# Minibinder variants against 6-carboxy-5,6,7,8-tetrahydropterin synthase

The target is 6-carboxy-5,6,7,8-tetrahydropterin synthase from Pseudonocardiaceae.

Target sequence: MYEISEHYTFVATHEILGLQSTHPCHGVHMHQWSVEVVLFAASLLPTDGPAETAALEPLRRYVTTELEARHLNDVLVGDPTPARLAGHLVRWCRSHLGGYVTETLHSVAVSAGRASRARCLAIRGRDGVR

Starting binder: MKVELTEEEKKYLSDNMDFSPKYLKQLQKFINGEIKLKDIPKEFREVFLRQKKEIKKKKGLKN

Co-folded model of the target and the binder:
Amino acid sequence: MYEISEHYTFVATHEILGLQSTHPCHGVHMHQWSVEVVLFAASLLPTDGPAETAALEPLRRYVTTELEARHLNDVLVGDPTPARLAGHLVRWCRSHLGGYVTETLHSVAVSAGRASRARCLAIRGRDGVR
Amino acid sequence: MKVELTEEEKKYLSDNMDFSPKYLKQLQKFINGEIKLKDIPKEFREVFLRQKKEIKKKKGLKN
Repeated sequence: MYEISEHYTFVATHEILGLQSTHPCHGVHMHQWSVEVVLFAASLLPTDGPAETAALEPLRRYVTTELEARHLNDVLVGDPTPARLAGHLVRWCRSHLGGYVTETLHSVAVSAGRASRARCLAIRGRDGVR
Repeated sequence: MKVELTEEEKKYLSDNMDFSPKYLKQLQKFINGEIKLKDIPKEFREVFLRQKKEIKKKKGLKN
């Protein structure tokens, strides 16, 4: 069993609605977001390493072209927390990536700046976050 | 007179305001008028305006 991981970063804003105006997290915040994708594979693709990275290339492009410089409230349903982004990305991977990734995907982890990390497991069913 | 972000200011902005190196460079250019508000991603403009105001205030500079 091999663990294969990739790490991406992007910068985007978010706002957690419903916080009181005195709350330190009130209002629009810019964060550097970190994304880790973890695959568990029983065997490697024929070209070890480069092929697994290439299978994740559409995700790298999504993060760097569709999430970069966005207001995440316009991308996600509900308040854009690390957990909700992690779940969104698990679903995104299952919808947009090939069978190798969808069969081997273990988890997506997200952190916003120095905030705590949230991990969404890609277990059972099409939505790994429930 | 041009504003140069000190290493302490860069560390603060990176650690507490999550500015990446790319956006620290853009912020410094914006403070000095080397780039305009329209050159900043629209979603970041409010954040950049706020940081410019706070930095100039702390350095005793006029906007």

All structures and outcomes here are computed rather than measured, so every effect on binding is a prediction.

## Round 1: S20D

S20 sits in a loop of the starting binder, which cannot be placed reliably on the target. Is predicted binding lower or higher after S20D adds a negative charge?

Neither; it is essentially the same. Placement stays uncertain, and the start remains the incumbent, the best design so far.

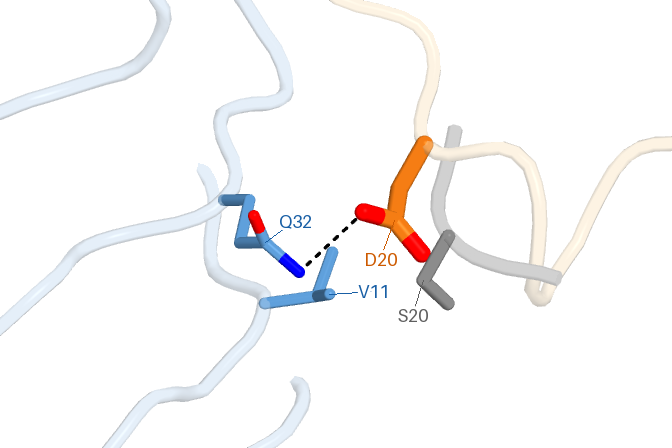
Binder mutation S20D near target V11 and Q32, with the old side chain gray, the new one orange and target residues blue. These views use one predicted model apiece and draw its polar contacts as dashes; the text follows the consensus of the predictions, so the two can differ.

## Round 2: D15Q and V47D

D15Q removes a charge from the binder's first helix, and V47D adds one to its third. Neither original residue has dependable contacts. How does this variant fare against the incumbent?

It is predicted to fare worse. Without a trustworthy pose, the cause is unclear.

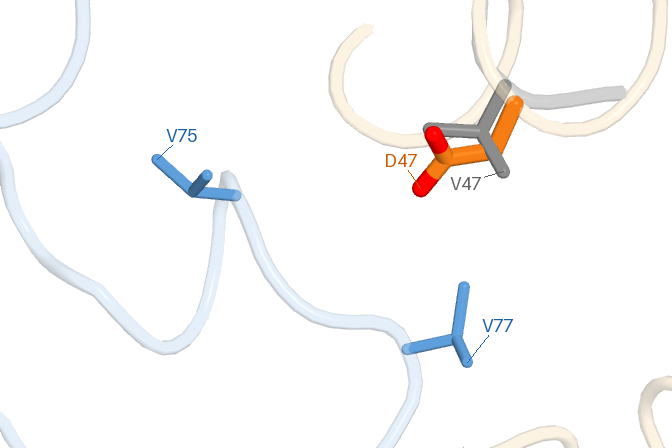
V47D near target V75 and V77, with the old binder overlaid on the new pose.

## Round 3: F19I and F44V

Two binder phenylalanines with no established partners, F19 in a loop and F44 in helix 3, become smaller, branched residues. Would this variant be preferred?

No, the incumbent is expected to bind better. Lost aromatic surface may matter, but neither mutation is tested alone.

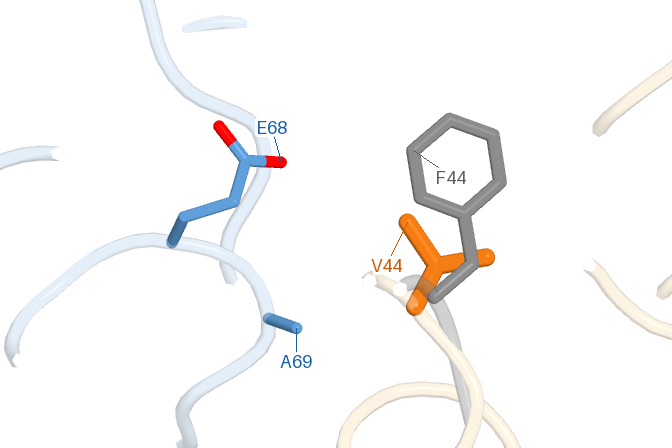
F44V near target E68 and A69, with the old binder overlaid on the new pose.

## Round 4: E43K

E43K reverses a charge in the binder's third helix, where contacts are still undefined. Does it improve binding?

No, modelled binding is worse. The pose remains unresolved, so a positive charge here is evidently not enough to settle it.

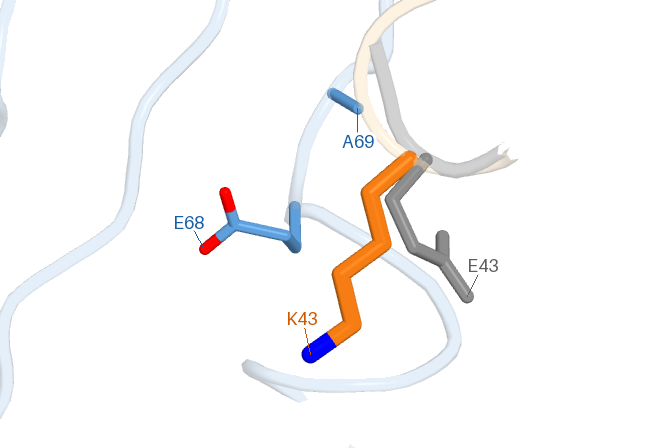
E43K near target E68 and A69, with the old binder overlaid on the new pose.

## Round 5: M17E and F44Y

M17E puts an acid in the binder's first helix, and F44Y adds a hydroxyl in its third. The original contacts are unknown. Does the pair hurt binding?

Yes, it hurts predicted binding. No reliable interface emerges to explain why.

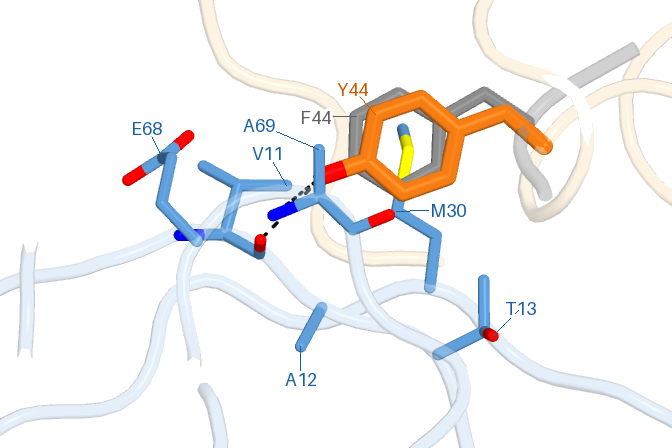
F44Y among target V11, A12, T13, M30, E68 and A69.

## Round 6: D18Q and Y23W

D18Q neutralizes a binder loop residue, and Y23W enlarges a ring in helix 2. Neither site has assignable contacts. Is binding lower or higher?

Lower, by prediction. Either charge or bulk could be responsible, and the uncertain pose cannot separate them.

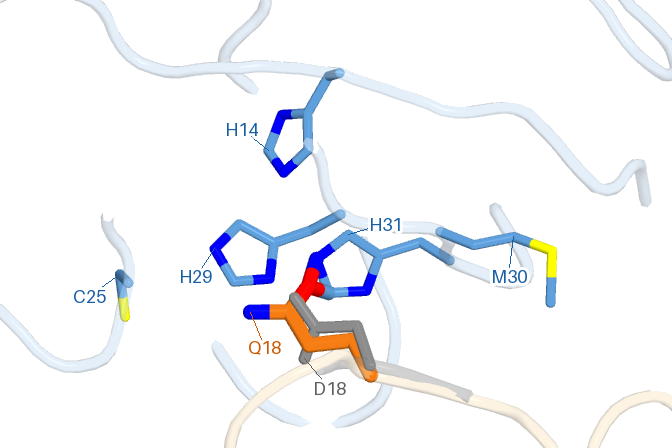
D18Q near target H14, C25, H29, M30 and H31, with the old binder overlaid on the new pose.

## Round 7: N16E and F48N

N16E adds an acid to the binder's first helix, and F48N makes a hydrophobic site in helix 3 polar. Their earlier partners are undetermined. How does the variant fare?

It fares worse in the calculation, again without a clear placement. Losing the ring might disturb the binder's own packing, though that is conjecture.

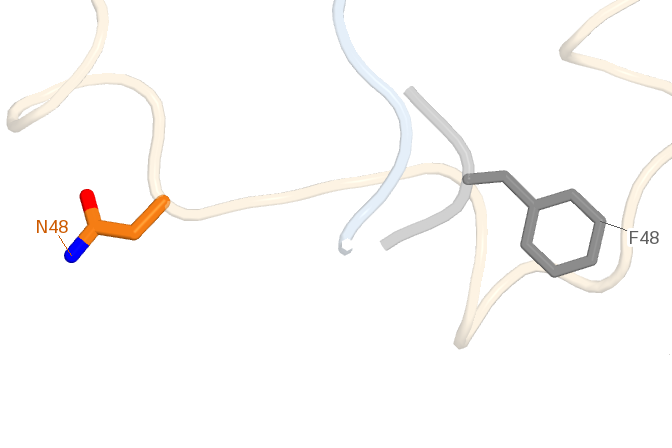
F48N, with the old binder overlaid on the new pose and no target residue close enough to draw.

## Round 8: D18A and Y23F

D18A trims the binder's loop aspartate, and Y23F removes a hydroxyl from helix 2. Neither original residue has a known partner. Would this pair be preferred?

No, predicted binding is better for the incumbent, still the starting design. There are no firm contacts to interpret.

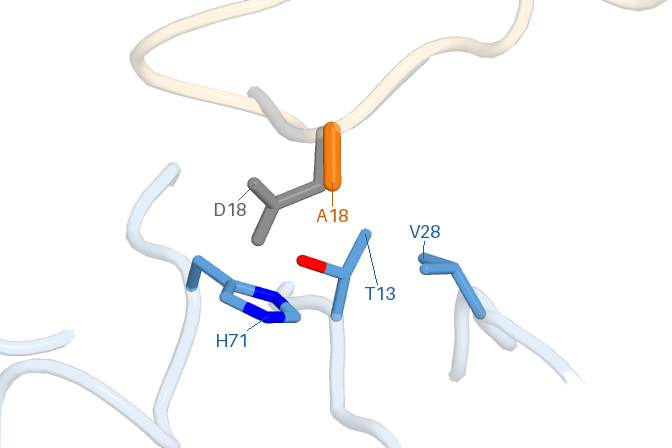
D18A near target T13, V28 and H71, with the old binder overlaid on the new pose.

## Round 9: E43H

Binder E43, in helix 3 and without defined contacts, becomes a mostly neutral histidine. Does E43H improve binding?

Yes, predicted binding goes up, and this variant becomes the incumbent. The binder now has a credible pose, with H43 against target R70 and H71. Since lysine does not help the same starting sequence, the gain may reflect how histidine fits rather than simply the loss of an acid.

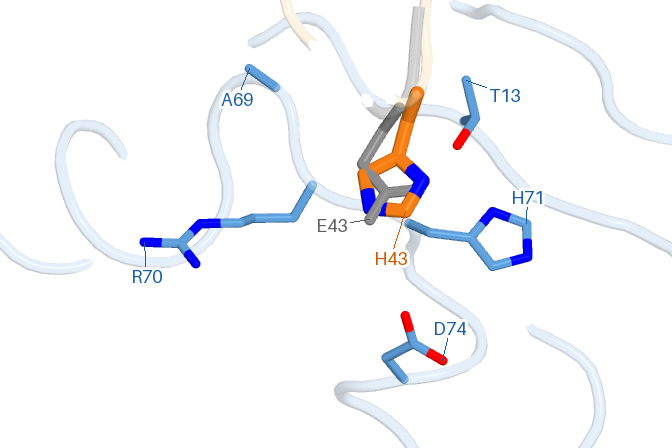
E43H beside target T13, A69, R70, H71 and D74.

## Round 10: P21S and F44Y

Binder P21, in helix 2, has no consistent target contact, whereas F44 nestles against target V11, A12, T13, M30 and A69. Do P21S and F44Y hurt binding?

Yes, predicted binding falls sharply, and the pose becomes unreliable. A hydroxyl may be costly to bury in this largely nonpolar patch, consistent with round 5. However, losing proline could also loosen the binder, and neither round isolates F44Y.

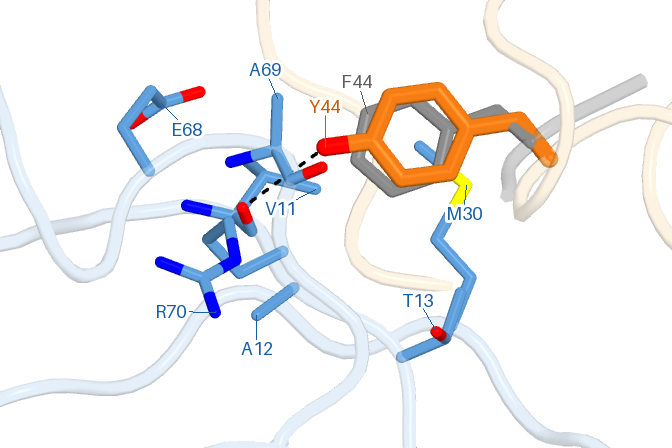
F44Y among target V11, A12, T13, M30, E68, A69 and R70.

## Round 11: F44S and V47K

In the binder's third helix, F44 covers that same patch and V47 rests on target M30. Is binding lower or higher after F44S and V47K?

Far lower in the model, with no dependable pose left. A small polar residue and a charged one probably cannot replace this hydrophobic packing, although their separate effects are unknown.

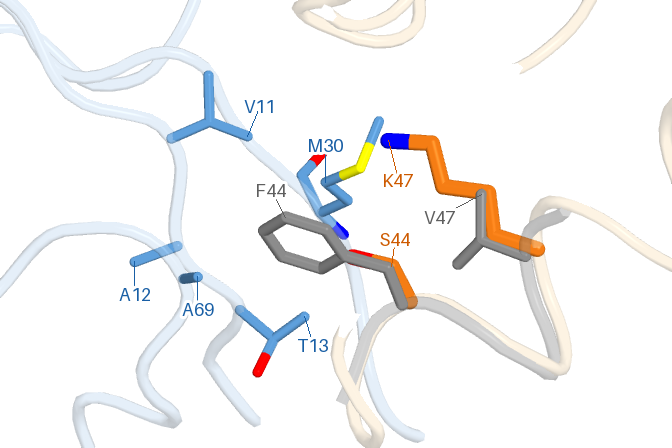
F44S and V47K near target V11, A12, T13, M30 and A69, with the variant overlaid on the earlier design's pose.

## Round 12: M17D and D18G

Binder M17, in helix 1, grazes target M30. The adjoining loop residue D18 hydrogen-bonds to target H31 and lies against H31 and Q32. How does M17D with D18G fare?

It is predicted to fare far better, and both mutations join H43 in the incumbent. D17 still only grazes target M30, while G18 brushes target V11, M30, H31 and Q32. These contacts do not explain the gain, as a hydrogen bond is lost. Glycine might allow a more favorable loop shape, but neither mutation can take sole credit.

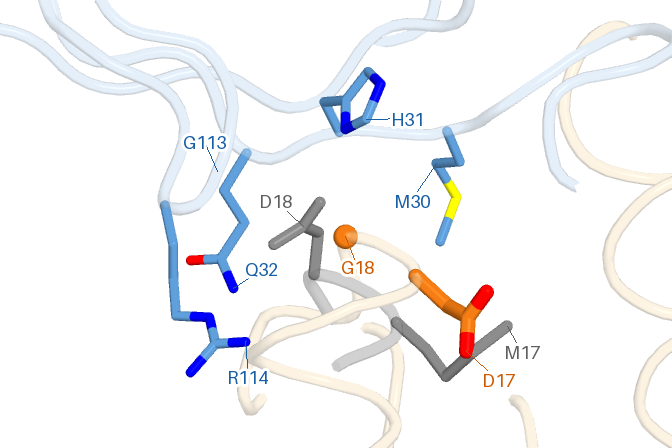
M17D and D18G near target M30, H31, Q32, G113 and R114.

## Round 13: V47W and R50E

In the binder's third helix, V47 touches target M30, while R50 has no persistent partner. Would the V47W and R50E variant be preferred?

No, the incumbent is predicted to bind better. W47 reaches target H29 as well as M30, and E50 finds no steady contact. The bulky ring or the reversed charge may cost more than the added contact returns.

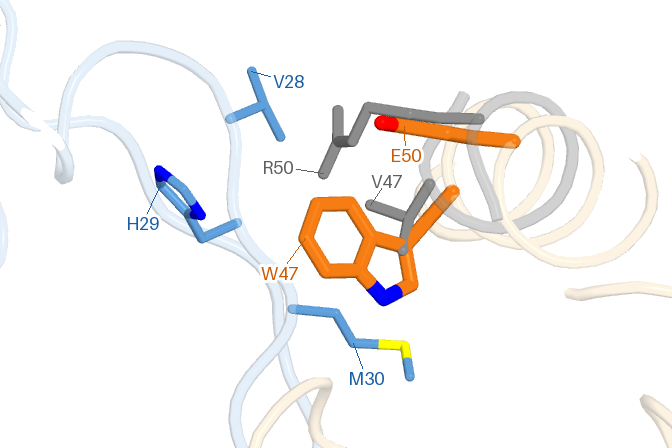
V47W and R50E near target V28, H29 and M30.

## Round 14: H43K

Binder H43 leans on the target loop residues R70 and H71. Does H43K improve binding?

No, computed binding stays about the same, so histidine is kept. K43 retains both contacts and adds a salt bridge to target D74, perhaps offset by desolvation or the positive charge of target R70. Lysine loses to glutamate in round 4 yet matches histidine here, suggesting that the surrounding sequence matters.

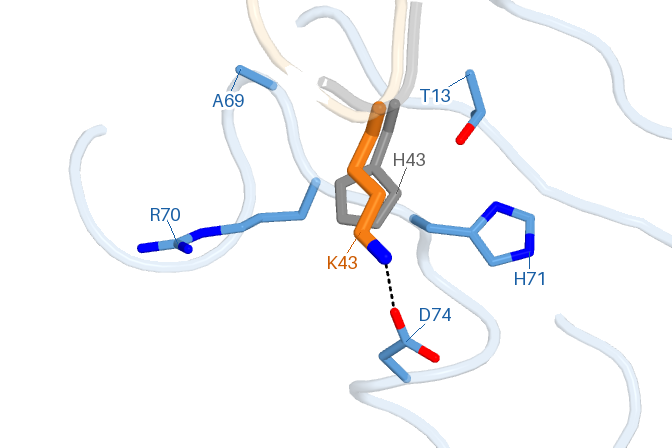
H43K beside target T13, A69, R70, H71 and D74.

## Round 15: E46M and R50W

Neither E46 nor R50 in the binder's third helix contacts the target consistently. Do the hydrophobic replacements E46M and R50W hurt binding?

No, predicted binding is essentially unchanged, and the incumbent stays. M46 skims target C25, and W50 lies against target H23 and P24. These extra contacts appear to bring little net benefit.

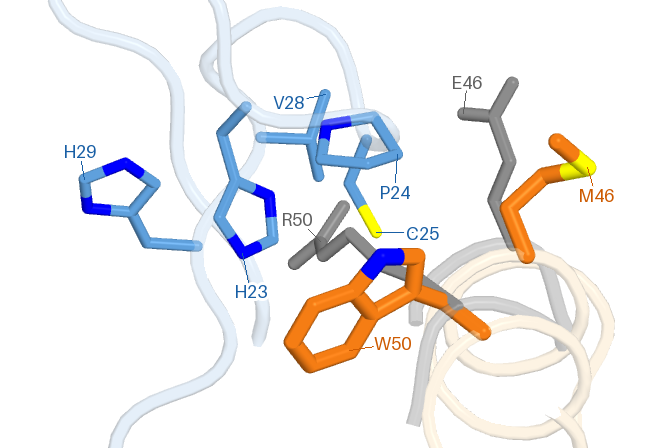
E46M and R50W near target H23, P24, C25, V28 and H29.

## Round 16: H43A and E46V

In helix 3, binder H43 meets target R70 and H71, while E46 lacks a regular partner. Is binding lower or higher after H43A and E46V?

Higher, by prediction, and both mutations are kept. A43 still touches target R70 and H71, so those contacts need no ring, and V46 now meets target V28. That hydrophobic pairing may help, as may alanine's preference for helices, but the effects are not separated.

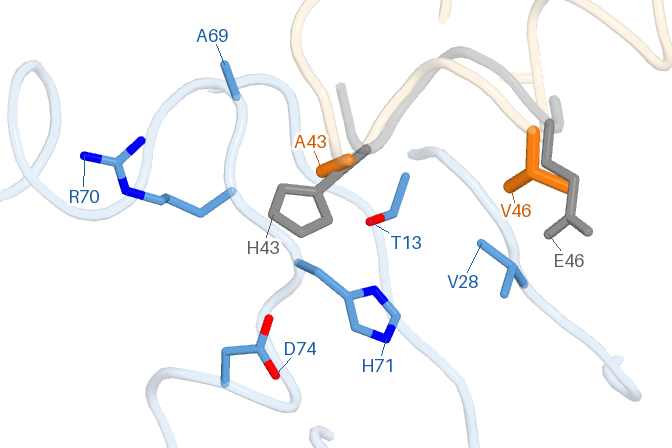
H43A and E46V near target T13, V28, A69, R70, H71 and D74.

## What the predictions favor

The best design carries M17D, D18G, E43A and E46V relative to the start. It ranks far above the start in predicted binding, and its interface is modelled with confidence.

Final binder: MKVELTEEEKKYLSDNDGFSPKYLKQLQKFINGEIKLKDIPKAFRVVFLRQKKEIKKKKGLKN

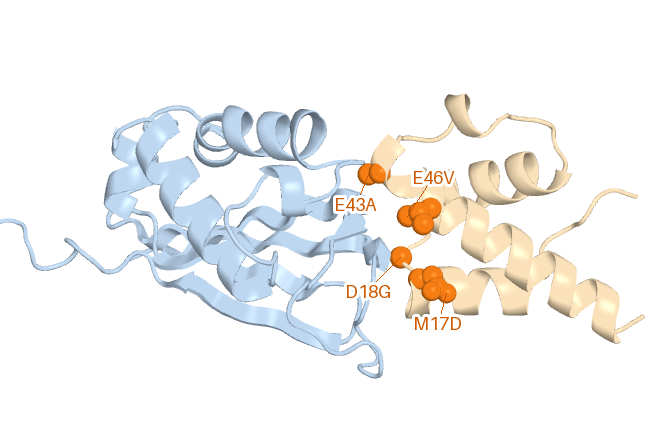
The whole final complex, with the target pale blue, the binder pale orange and side chains that differ from the start as orange spheres.

The predictions favor a hydrophobic face on the binder's third helix: phenylalanine at 44 against target V11, A12, T13, M30 and A69, with compact valines at 46 and 47 against target V28 and M30, respectively. Alanine suffices at 43, beside target R70 and H71. Aspartate at binder position 17 and glycine at 18 are favored as a pair.

Around this center, binder F19 touches target M30, and binder P41 touches target A69. Binder Y23 rests on target V11 and hydrogen-bonds to target E68. Binder D15 forms a salt bridge with target R114, and binder R50 hydrogen-bonds to the backbone of target V28. None of these supporting residues is tested alone.

The predictions disfavor variants that shrink F44 or give it a hydroxyl, and those that put charge or bulk at V47, though all of that evidence comes from paired mutations. An added salt bridge or a wider contact surface does not by itself ensure better predicted binding.